User: The target is the PH domain of mouse GRB2-associated-binding protein 3: DTVCMGWLIKSPPERKLQRYAWRKRWFVLRRGRMSGNPDVLEYYRNKHSNKPIRVIDLSECTVWKHAGPGFIRKEFQKNFVFIVKTTSRTFYLVAKTEEEMQVWVHSISQVCN

The starting antibody Fv is: VH: QVQLQESGPGLVKPSETLSLTCTVSGFSAAKAVWHWVRQAPGKGLEWLGVILEKDIAYYNTPFTSRLTISVDTSKNQFSLKLSSVTAADTAVYYCARLISNSLDHWGQGTLVTVSS VL: EIVLTQSPDFQSVTPKEKVTITCRASQSVSSLVHWYQQKPDQSPKLLIKHASTLHSGIPSRFSGSGSGTDFTLTINSLEAEDAATYYCQQNYSIPSTFGQGTKLEIK

Predicted complex (target, then binder):
Amino acid sequence: DTVCMGWLIKSPPERKLQRYAWRKRWFVLRRGRMSGNPDVLEYYRNKHSNKPIRVIDLSECTVWKHAGPGFIRKEFQKNFVFIVKTTSRTFYLVAKTEEEMQVWVHSISQVCN
Amino acid sequence: QVQLQESGPGLVKPSETLSLTCTVSGFSAAKAVWHWVRQAPGKGLEWLGVILEKDIAYYNTPFTSRLTISVDTSKNQFSLKLSSVTAADTAVYYCARLISNSLDHWGQGTLVTVSS
Amino acid sequence: EIVLTQSPDFQSVTPKEKVTITCRASQSVSSLVHWYQQKPDQSPKLLIKHASTLHSGIPSRFSGSGSGTDFTLTINSLEAEDAATYYCQQNYSIPSTFGQGTKLEIK
């Protein structure tokens, strides 16, 4: 069951240097409640891809808006950044508008426990 | 069951560094996000900072120049150092676990008094 | 930073009464507001997460509501053991912040 979908820019893998590329990906948030599947955040190369690049288990996650310049590269500091911390990795995700960011943060927070 | 225990000196002199350790049992420190919160006597809760990963921590604005939070996954501990303390830093210090955006487990707290 | 203002600061209450505590955020925090109870000389204890979800083990007389900027904690039939200080917290934006607290005492 698809809860939310759209384009976001994501941080590189946390084990790599910060200068690695940030990637634009098609993200899909899926709820698996009735089927016994976990709630997941998936991302794809584009919206027409039939196989996700990655499926992220959200069973123990937290999400919040990133404030200030901090960790984020200067070219994204005027964008709307939120953080998803999962058991395996921390993702910094960049939305185009504040409204989109709020939808993502709200939607993810609802499936996080 | 998860348990958090703060430890460190209860008395620190002005201008010195306050150093505390939170020991985690029943849960891996690597799997969660950890916060420090303090409470001056008779006052409310004050958020100090959070550690997400070994080298990724965020601090409340008044503390950015004085506060360091770190994690030692091999000891299942995380710690706080607050430099250049004054009497205003006298407080009960709490460590806490963040799961699903809320602080679901708190340590018992440790009083640190800053006094000559 | 996002400021949370609780109301009232203090309330003296009779057992069995319905108690309402409000928390207003200076800007939208979605539903990422949590409520904590702190009894004297004890650590805070999570009551309500995500504005309205009752934490495991918390009595059903506690409930929460709200979204955006306005949030409410309700105790539907106050028990003597509910005398405590209550805090709201937003963890939508870094730095996370707490409200100033609401102290409830038993008459």
């Amino acid at each position: 069951d698809t809860v939310c979908m759209g384009w976001l820019i994501k941080s590189p893998p946390e084990r790599k240097l910060q200068r690695y590329a940030w990637r634009k990906r098609w993200f899909v948030l899926r709820r698996g409640r009735m089927s016994g599947n976990p709630d997941v955040l998936e991302y794809y190369r584009n919206k027409h891809s039939n196989k996700p690049i990655r499926v992220i288990d959200l069973s123990e996650c937290t999400v919040w808006k990133h404030a200030g310049p901090g960790f984020i590269r200067k070219e994204f500091q005027k964008n709307f950044v939120f953080i998803v911390k999962t058991t395996s990795r921390t993702f910094y995700l960049v939305a185009k508008t504040e409204e989109e960011m709020q939808v993502w943060v709200h939607s993810i927070s609802q499936v996080c426990n | 069951q998860v348990q958090l225990q703060e430890s460190g000196p209860g008395l620190v002199k002005p201008s010195e560094t306050l150093s505390l350790t939170c020991t985690v049992s029943g849960f891996s420190a690597a799997k969660a996000v950890w916060h420090w919160v303090r409470q001056a006597p008779g006052k409310g809760l004050e958020w100090l900072g959070v550690i997400l990963e070994k080298d990724i921590a965020y601090y409340n604005t008044p503390f950015t120049s004085r506060l360091t939070i770190s994690v030692d996954t091999s000891k299942n501990q995380f710690s706080l150092k607050l430099s250049s303390v004054t009497a205003a830093d006298t407080a009960v210090y709490y460590c806490a676990r963040l799961i699903s955006n809320s602080l679901d487990h708190w340590g018992q707290g440790t009083l640190v008094t800053v006094s000559s | 930073e996002i400021v949370l203002t609780q109301s009232p600061d203090f309330q003296s209450v009779t057992p069995k009464e319905k108690v309402t505590i409000t928390c207003r955020a200076s800007q939208s925090v979605s539903s990422l507001v949590h409520w904590y109870q702190q009894k004297p000389d004890q650590s805070p204890k999570l009551l309500i997460k995500h504005a309205s979800t009752l934490h495991s083990g918390i009595p059903s007389r506690f409930s929460g509501s709200g979204s955006g900027t306005d949030f409410t904690l309700t105790i539907n039939s106050l028990e003597a053991e509910d005398a405590a200080t209550y805090y709201c917290q937003q963890n939508y934006s870094i730095p996370s912040t707490f409200g100033q607290g609401t102290k409830l005492e038993i008459k």

Where do they meet?

Expert: The antibody covers the target strand T62 to K65, neighboring strand residues such as K85 and T90, and the helix carrying V105 and S109. All structures and binding effects here are computed, not measured. Antibody residues carry H: or L: for heavy or light chain, target residues have no prefix, and numbering is sequential along each chain.

User: What does H:Y58S do?

Expert: H:Y58, in CDR-H2, rests against H66 and hydrogen-bonds to target Y92. Computed binding stays about level, so the start remains the baseline. Serine contacts F71 instead, which may compensate.

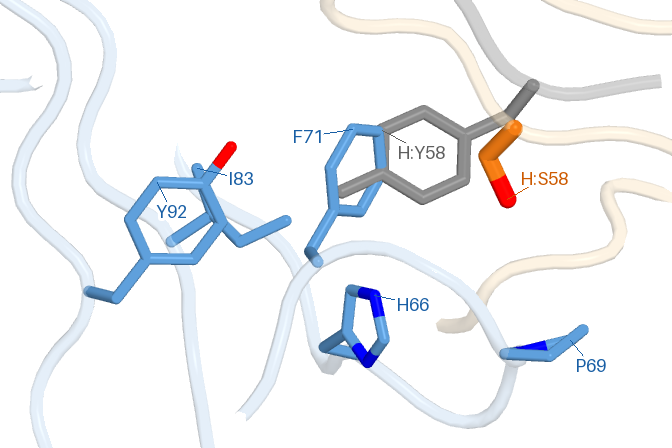
H:Y58S near target H66, F71 and Y92, with the old side chain gray, the new one orange and target residues blue. The close-ups each come from a single predicted structure, whose polar contacts are dashed; some don't hold up in repeat predictions, and the text doesn't count them.

User: And L:S31D/L:I94G?

Expert: L:S31 in CDR-L1 grazes H106, while L:I94 in CDR-L3 packs against W64. Predicted affinity decreases sharply, and no reliable pose emerges. Losing hydrophobic cover on W64 is a plausible cause, but the substitutions are not separated.

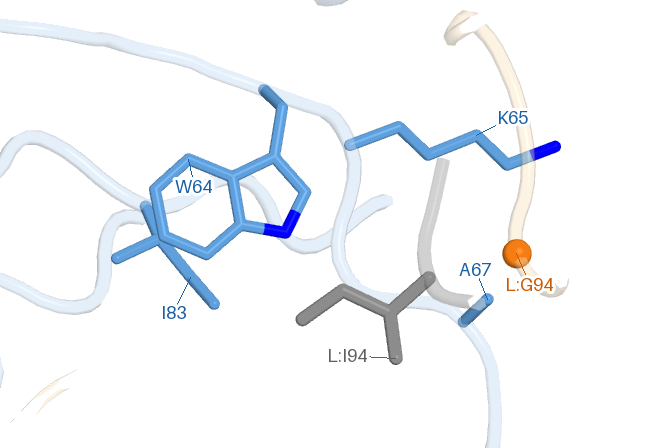
L:I94G beside target W64 and K65.

User: What about L:S31T alone?

Expert: This replaces the same serine near H106. The variant is predicted to bind more tightly and becomes the baseline. Threonine hydrogen-bonds to Q110, perhaps because branching orients its hydroxyl, although L:H50 loses contact with S109.

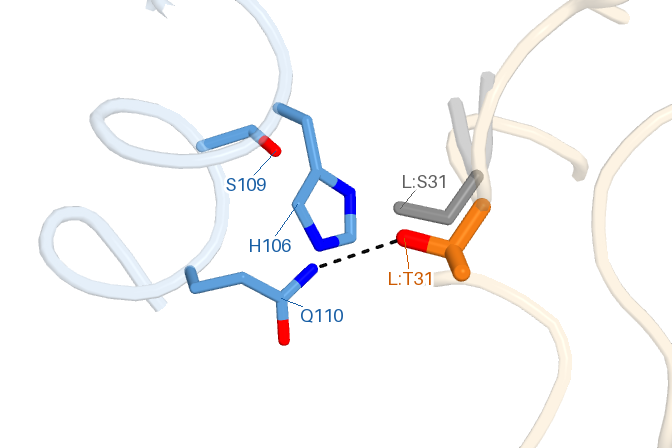
L:S31T with target H106, S109 and Q110.

User: How does H:N101M/L:Y92D fare?

Expert: H:N101 in CDR-H3 hydrogen-bonds to the V63 backbone. L:Y92 in CDR-L3 pairs backbones with K65 and lies against K65 and V105. The variant underperforms in silico. Its placement is uncertain, and losing either the amide or the ring could be responsible.

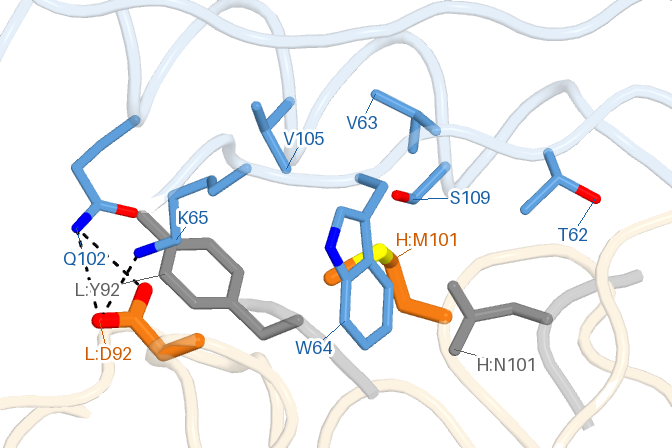
H:N101M/L:Y92D near target V63, K65 and V105.

User: And H:D55A/L:I94V?

Expert: H:D55 in CDR-H2 brushes R15, while L:I94 contacts W64 and shares a backbone hydrogen bond with K65. Computed binding goes down. Alanine has no lasting contact, and valine only skims W64, K65 and A67. H:S100 and H:N101 gain backbone bonds to T62, but looser packing by the shorter valine may outweigh them.

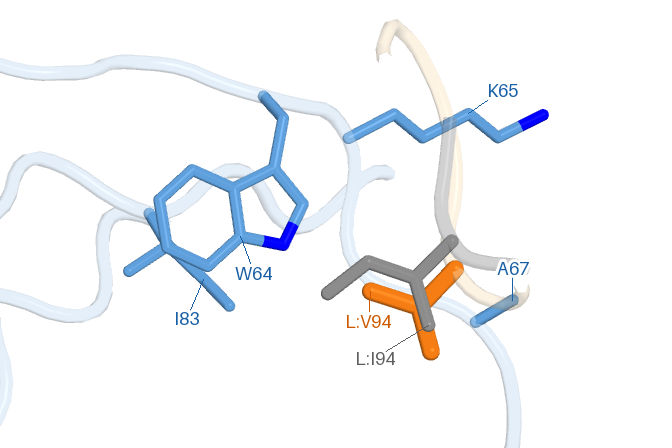
L:I94V beside target W64, K65 and A67.

User: What happens with L:S93D?

Expert: L:S93 sits against K65. The substitution is predicted to destabilize the complex severely, with no dependable pose. Aspartate near lysine might look attractive, and the contacts do not explain the loss.

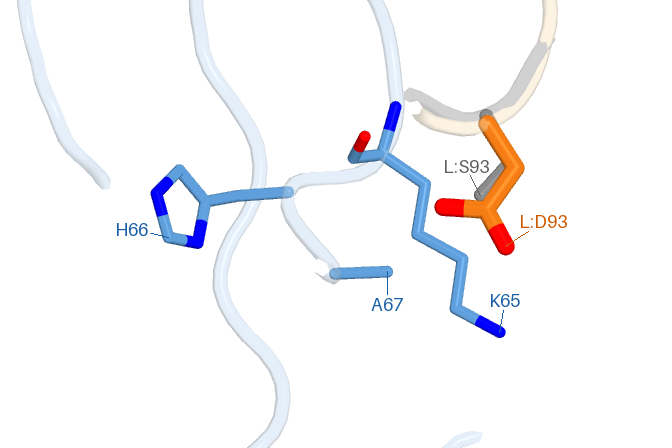
L:S93D with target K65, H66 and A67.

User: What about H:L52W?

Expert: H:L52 in CDR-H2 leans on W64. Predicted affinity decreases greatly. The antibody cannot be placed with confidence; tryptophan is probably too bulky for the space leucine fills.

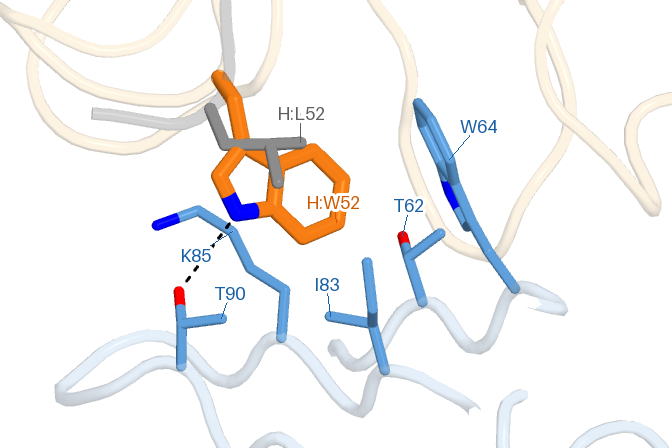
H:L52W among target W64, I83 and K85.

User: And L:Y92T?

Expert: This removes the ring lying on K65 and V105. The variant is predicted to bind far more weakly. Its geometry is unresolved, but a short, branched side chain presumably cannot reach from strand to helix.

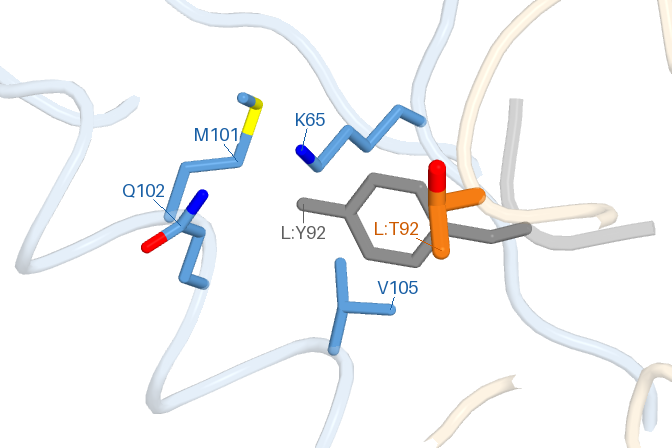
L:Y92T near target K65 and V105.

User: How about H:I56L/L:Y92E?

Expert: H:I56 in CDR-H2 just reaches target Y92, while L:Y92 spans K65 and V105. Computed binding goes down steeply, without a trustworthy pose. That fits a need for the ring, though H:I56L may contribute.

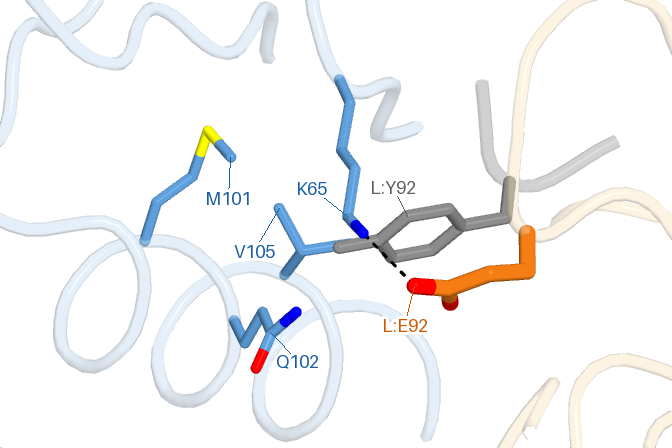
L:Y92E near target K65, Q102 and V105.

User: What does H:S100R do?

Expert: H:S100 in CDR-H3 has only faint contact with C61, T62 and C112. Predicted affinity increases, making this the baseline. Arginine lies along C112 and hydrogen-bonds to the S59 and C112 backbones, while H:L52 gains a backbone bond to K85. Arginine's length likely brings its donors to carbonyls beyond serine's reach.

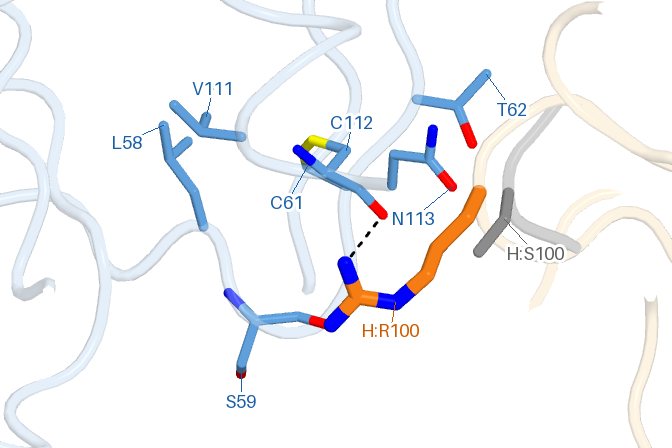
H:S100R with target S59, C61, T62 and C112.

User: And L:L32T?

Expert: L:L32 in CDR-L1 rests on S109. This variant underperforms badly in silico. Threonine hardly reaches S109, and H:N101 loses its V63 bond, although H:Y58 gains packing on target I83 and Y92. The shorter side chain may leave a gap against the helix.

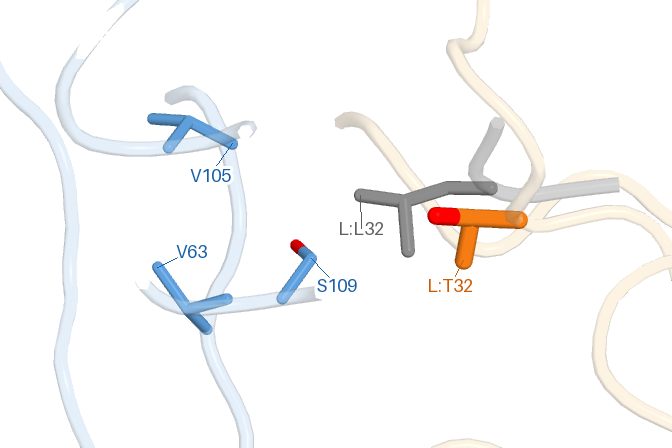
L:L32T beside target V63, V105 and S109.

User: What about L:Y92Q?

Expert: The tyrosine still covers K65 and V105 in the baseline. With glutamine, computed binding goes down. The backbone bond and packing with K65 survive, but the V105 contact disappears, as does the hydrogen bond from L:N91 to W64. This suggests that the ring's reach to the helix matters.

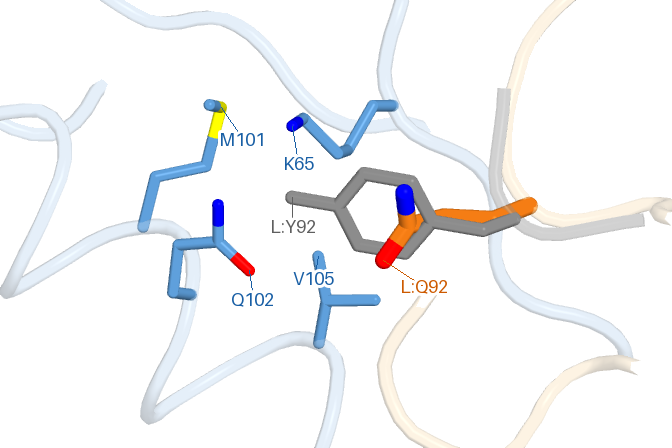
L:Y92Q with target K65 and V105.

User: And H:D55Y?

Expert: The aspartate only grazes R15. Predicted affinity is essentially unchanged, and the baseline stays. Tyrosine finds no steady partner, as might be expected at the interface's edge.

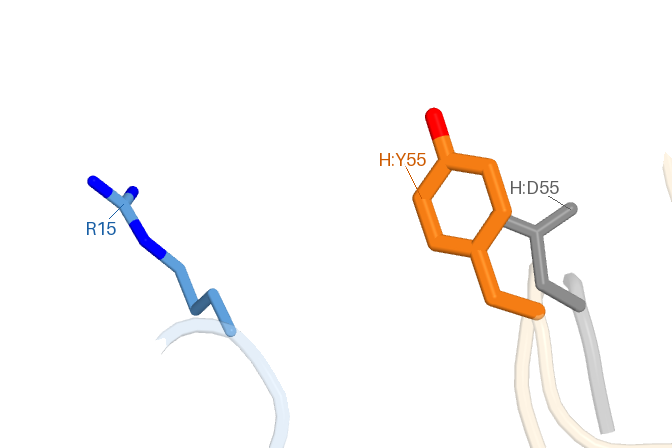
H:D55Y near target R15.

User: How does H:I99R/L:S30L fare?

Expert: H:I99 in CDR-H3 brushes E60, and L:S30 in CDR-L1 hydrogen-bonds to H106. The pair is predicted to stabilize the complex and joins the baseline. Arginine forms a salt bridge with E60, while leucine settles on Q102, V105 and H106. Charge pairing, helix packing or both could account for the gain.

Elsewhere, L:Y92 gains a bond to Q102 and H:Y58 contacts I83. Against that, H:E53 approaches the like-charged E14, H:R100 loses its C112 bond, and L:L32 eases off S109.

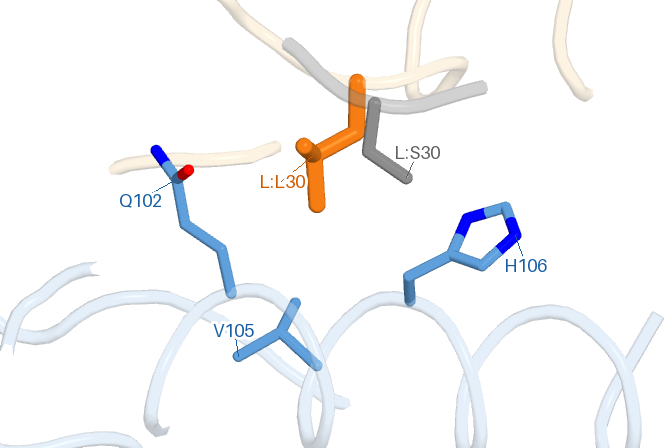
L:S30L with target Q102, V105 and H106.

User: What about L:L32K/L:T53S?

Expert: L:L32 now lightly touches V63, V105 and S109, and L:T53 in CDR-L2 skims N113. The variant is predicted to bind more weakly. Yet lysine contacts V105 and hydrogen-bonds to S109 and the V63 backbone, and L:H50 bonds to N113, while the new serine has no stable contact. Partly burying a charge may cost more than those bonds return, though L:T53S could also matter.

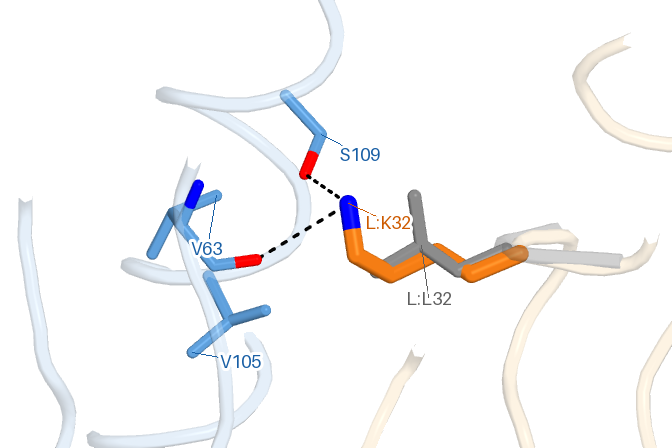
L:L32K among target V63, V105 and S109.

User: And L:N91S/L:P95L?

Expert: In CDR-L3, L:N91 hydrogen-bonds to W64, and L:P95 has no persistent target contact. The pair outperforms the baseline in silico and is carried forward. Serine only brushes V63 and W64, but leucine packs against A67. L:I94 adds H66 and A67 contacts and L:L32 regains S109, while L:S93 loses its packing on K65. Broader nonpolar contact may outweigh the lost bond, but neither substitution can be credited alone.

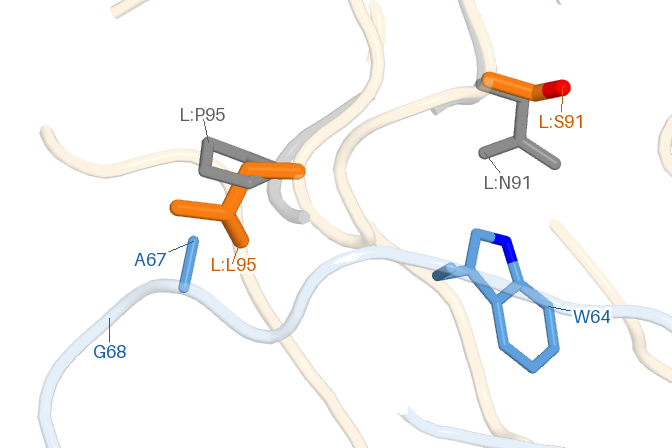
L:N91S/L:P95L near target W64, A67 and G68.

User: What does H:D55T/L:L32Q do?

Expert: H:D55 now has a backbone hydrogen bond with R15, and L:L32 rests on S109. Computed binding holds about steady, so the baseline is kept. Threonine loses R15, while glutamine hydrogen-bonds to S109. H:I56 gains T90, H:R100 trades its T62 bond and C112 packing for a C112 backbone bond, and L:T53 loses a bond to N113. These changes may simply cancel.

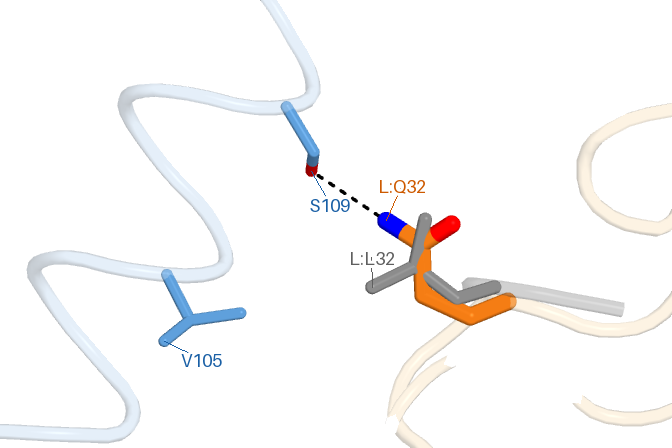
L:L32Q beside target V105 and S109.

User: Which design is best overall?

Expert: The one carrying H:I99R/H:S100R/L:S30L/L:S31T/L:N91S/L:P95L is predicted to bind far more tightly than the start, with a confidently modelled interface. Its sequence is: VH: QVQLQESGPGLVKPSETLSLTCTVSGFSAAKAVWHWVRQAPGKGLEWLGVILEKDIAYYNTPFTSRLTISVDTSKNQFSLKLSSVTAADTAVYYCARLRRNSLDHWGQGTLVTVSS VL: EIVLTQSPDFQSVTPKEKVTITCRASQSVLTLVHWYQQKPDQSPKLLIKHASTLHSGIPSRFSGSGSGTDFTLTINSLEAEDAATYYCQQSYSILSTFGQGTKLEIK

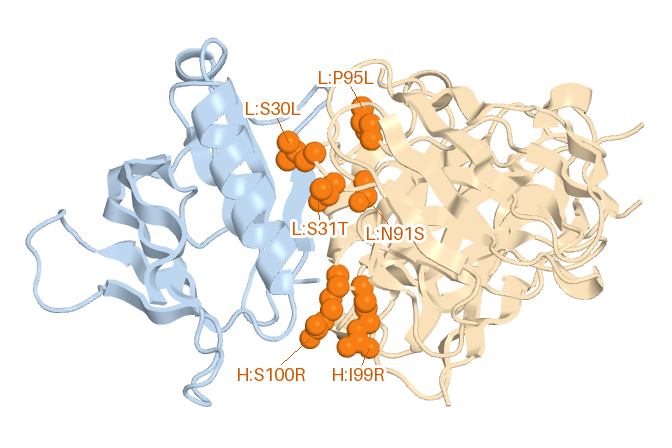
The final complex, with the target pale blue, the antibody pale orange and side chains that differ from the start as orange spheres.

User: What does this target want from a binder?

Expert: The predictions favor fitted aliphatic side chains around W64, at H:L52 and L:I94, and a tyrosine at L:92 that bridges K65 and V105. Beside this core, they favor arginine at H:100, reaching the S59 backbone and E60, and threonine at L:31 by the helix. Arginine at H:99 facing E60, leucine at L:30 on the helix and leucine at L:95 on A67 are supported only as parts of pairs.

They argue against tryptophan at H:52, aspartate at L:93, replacing L:Y92 and, less certainly, shrinking L:I94. At L:32, leucine or possibly glutamine suits S109 better than short threonine or, tentatively, charged lysine. H:55 and H:58 appear more tolerant of change.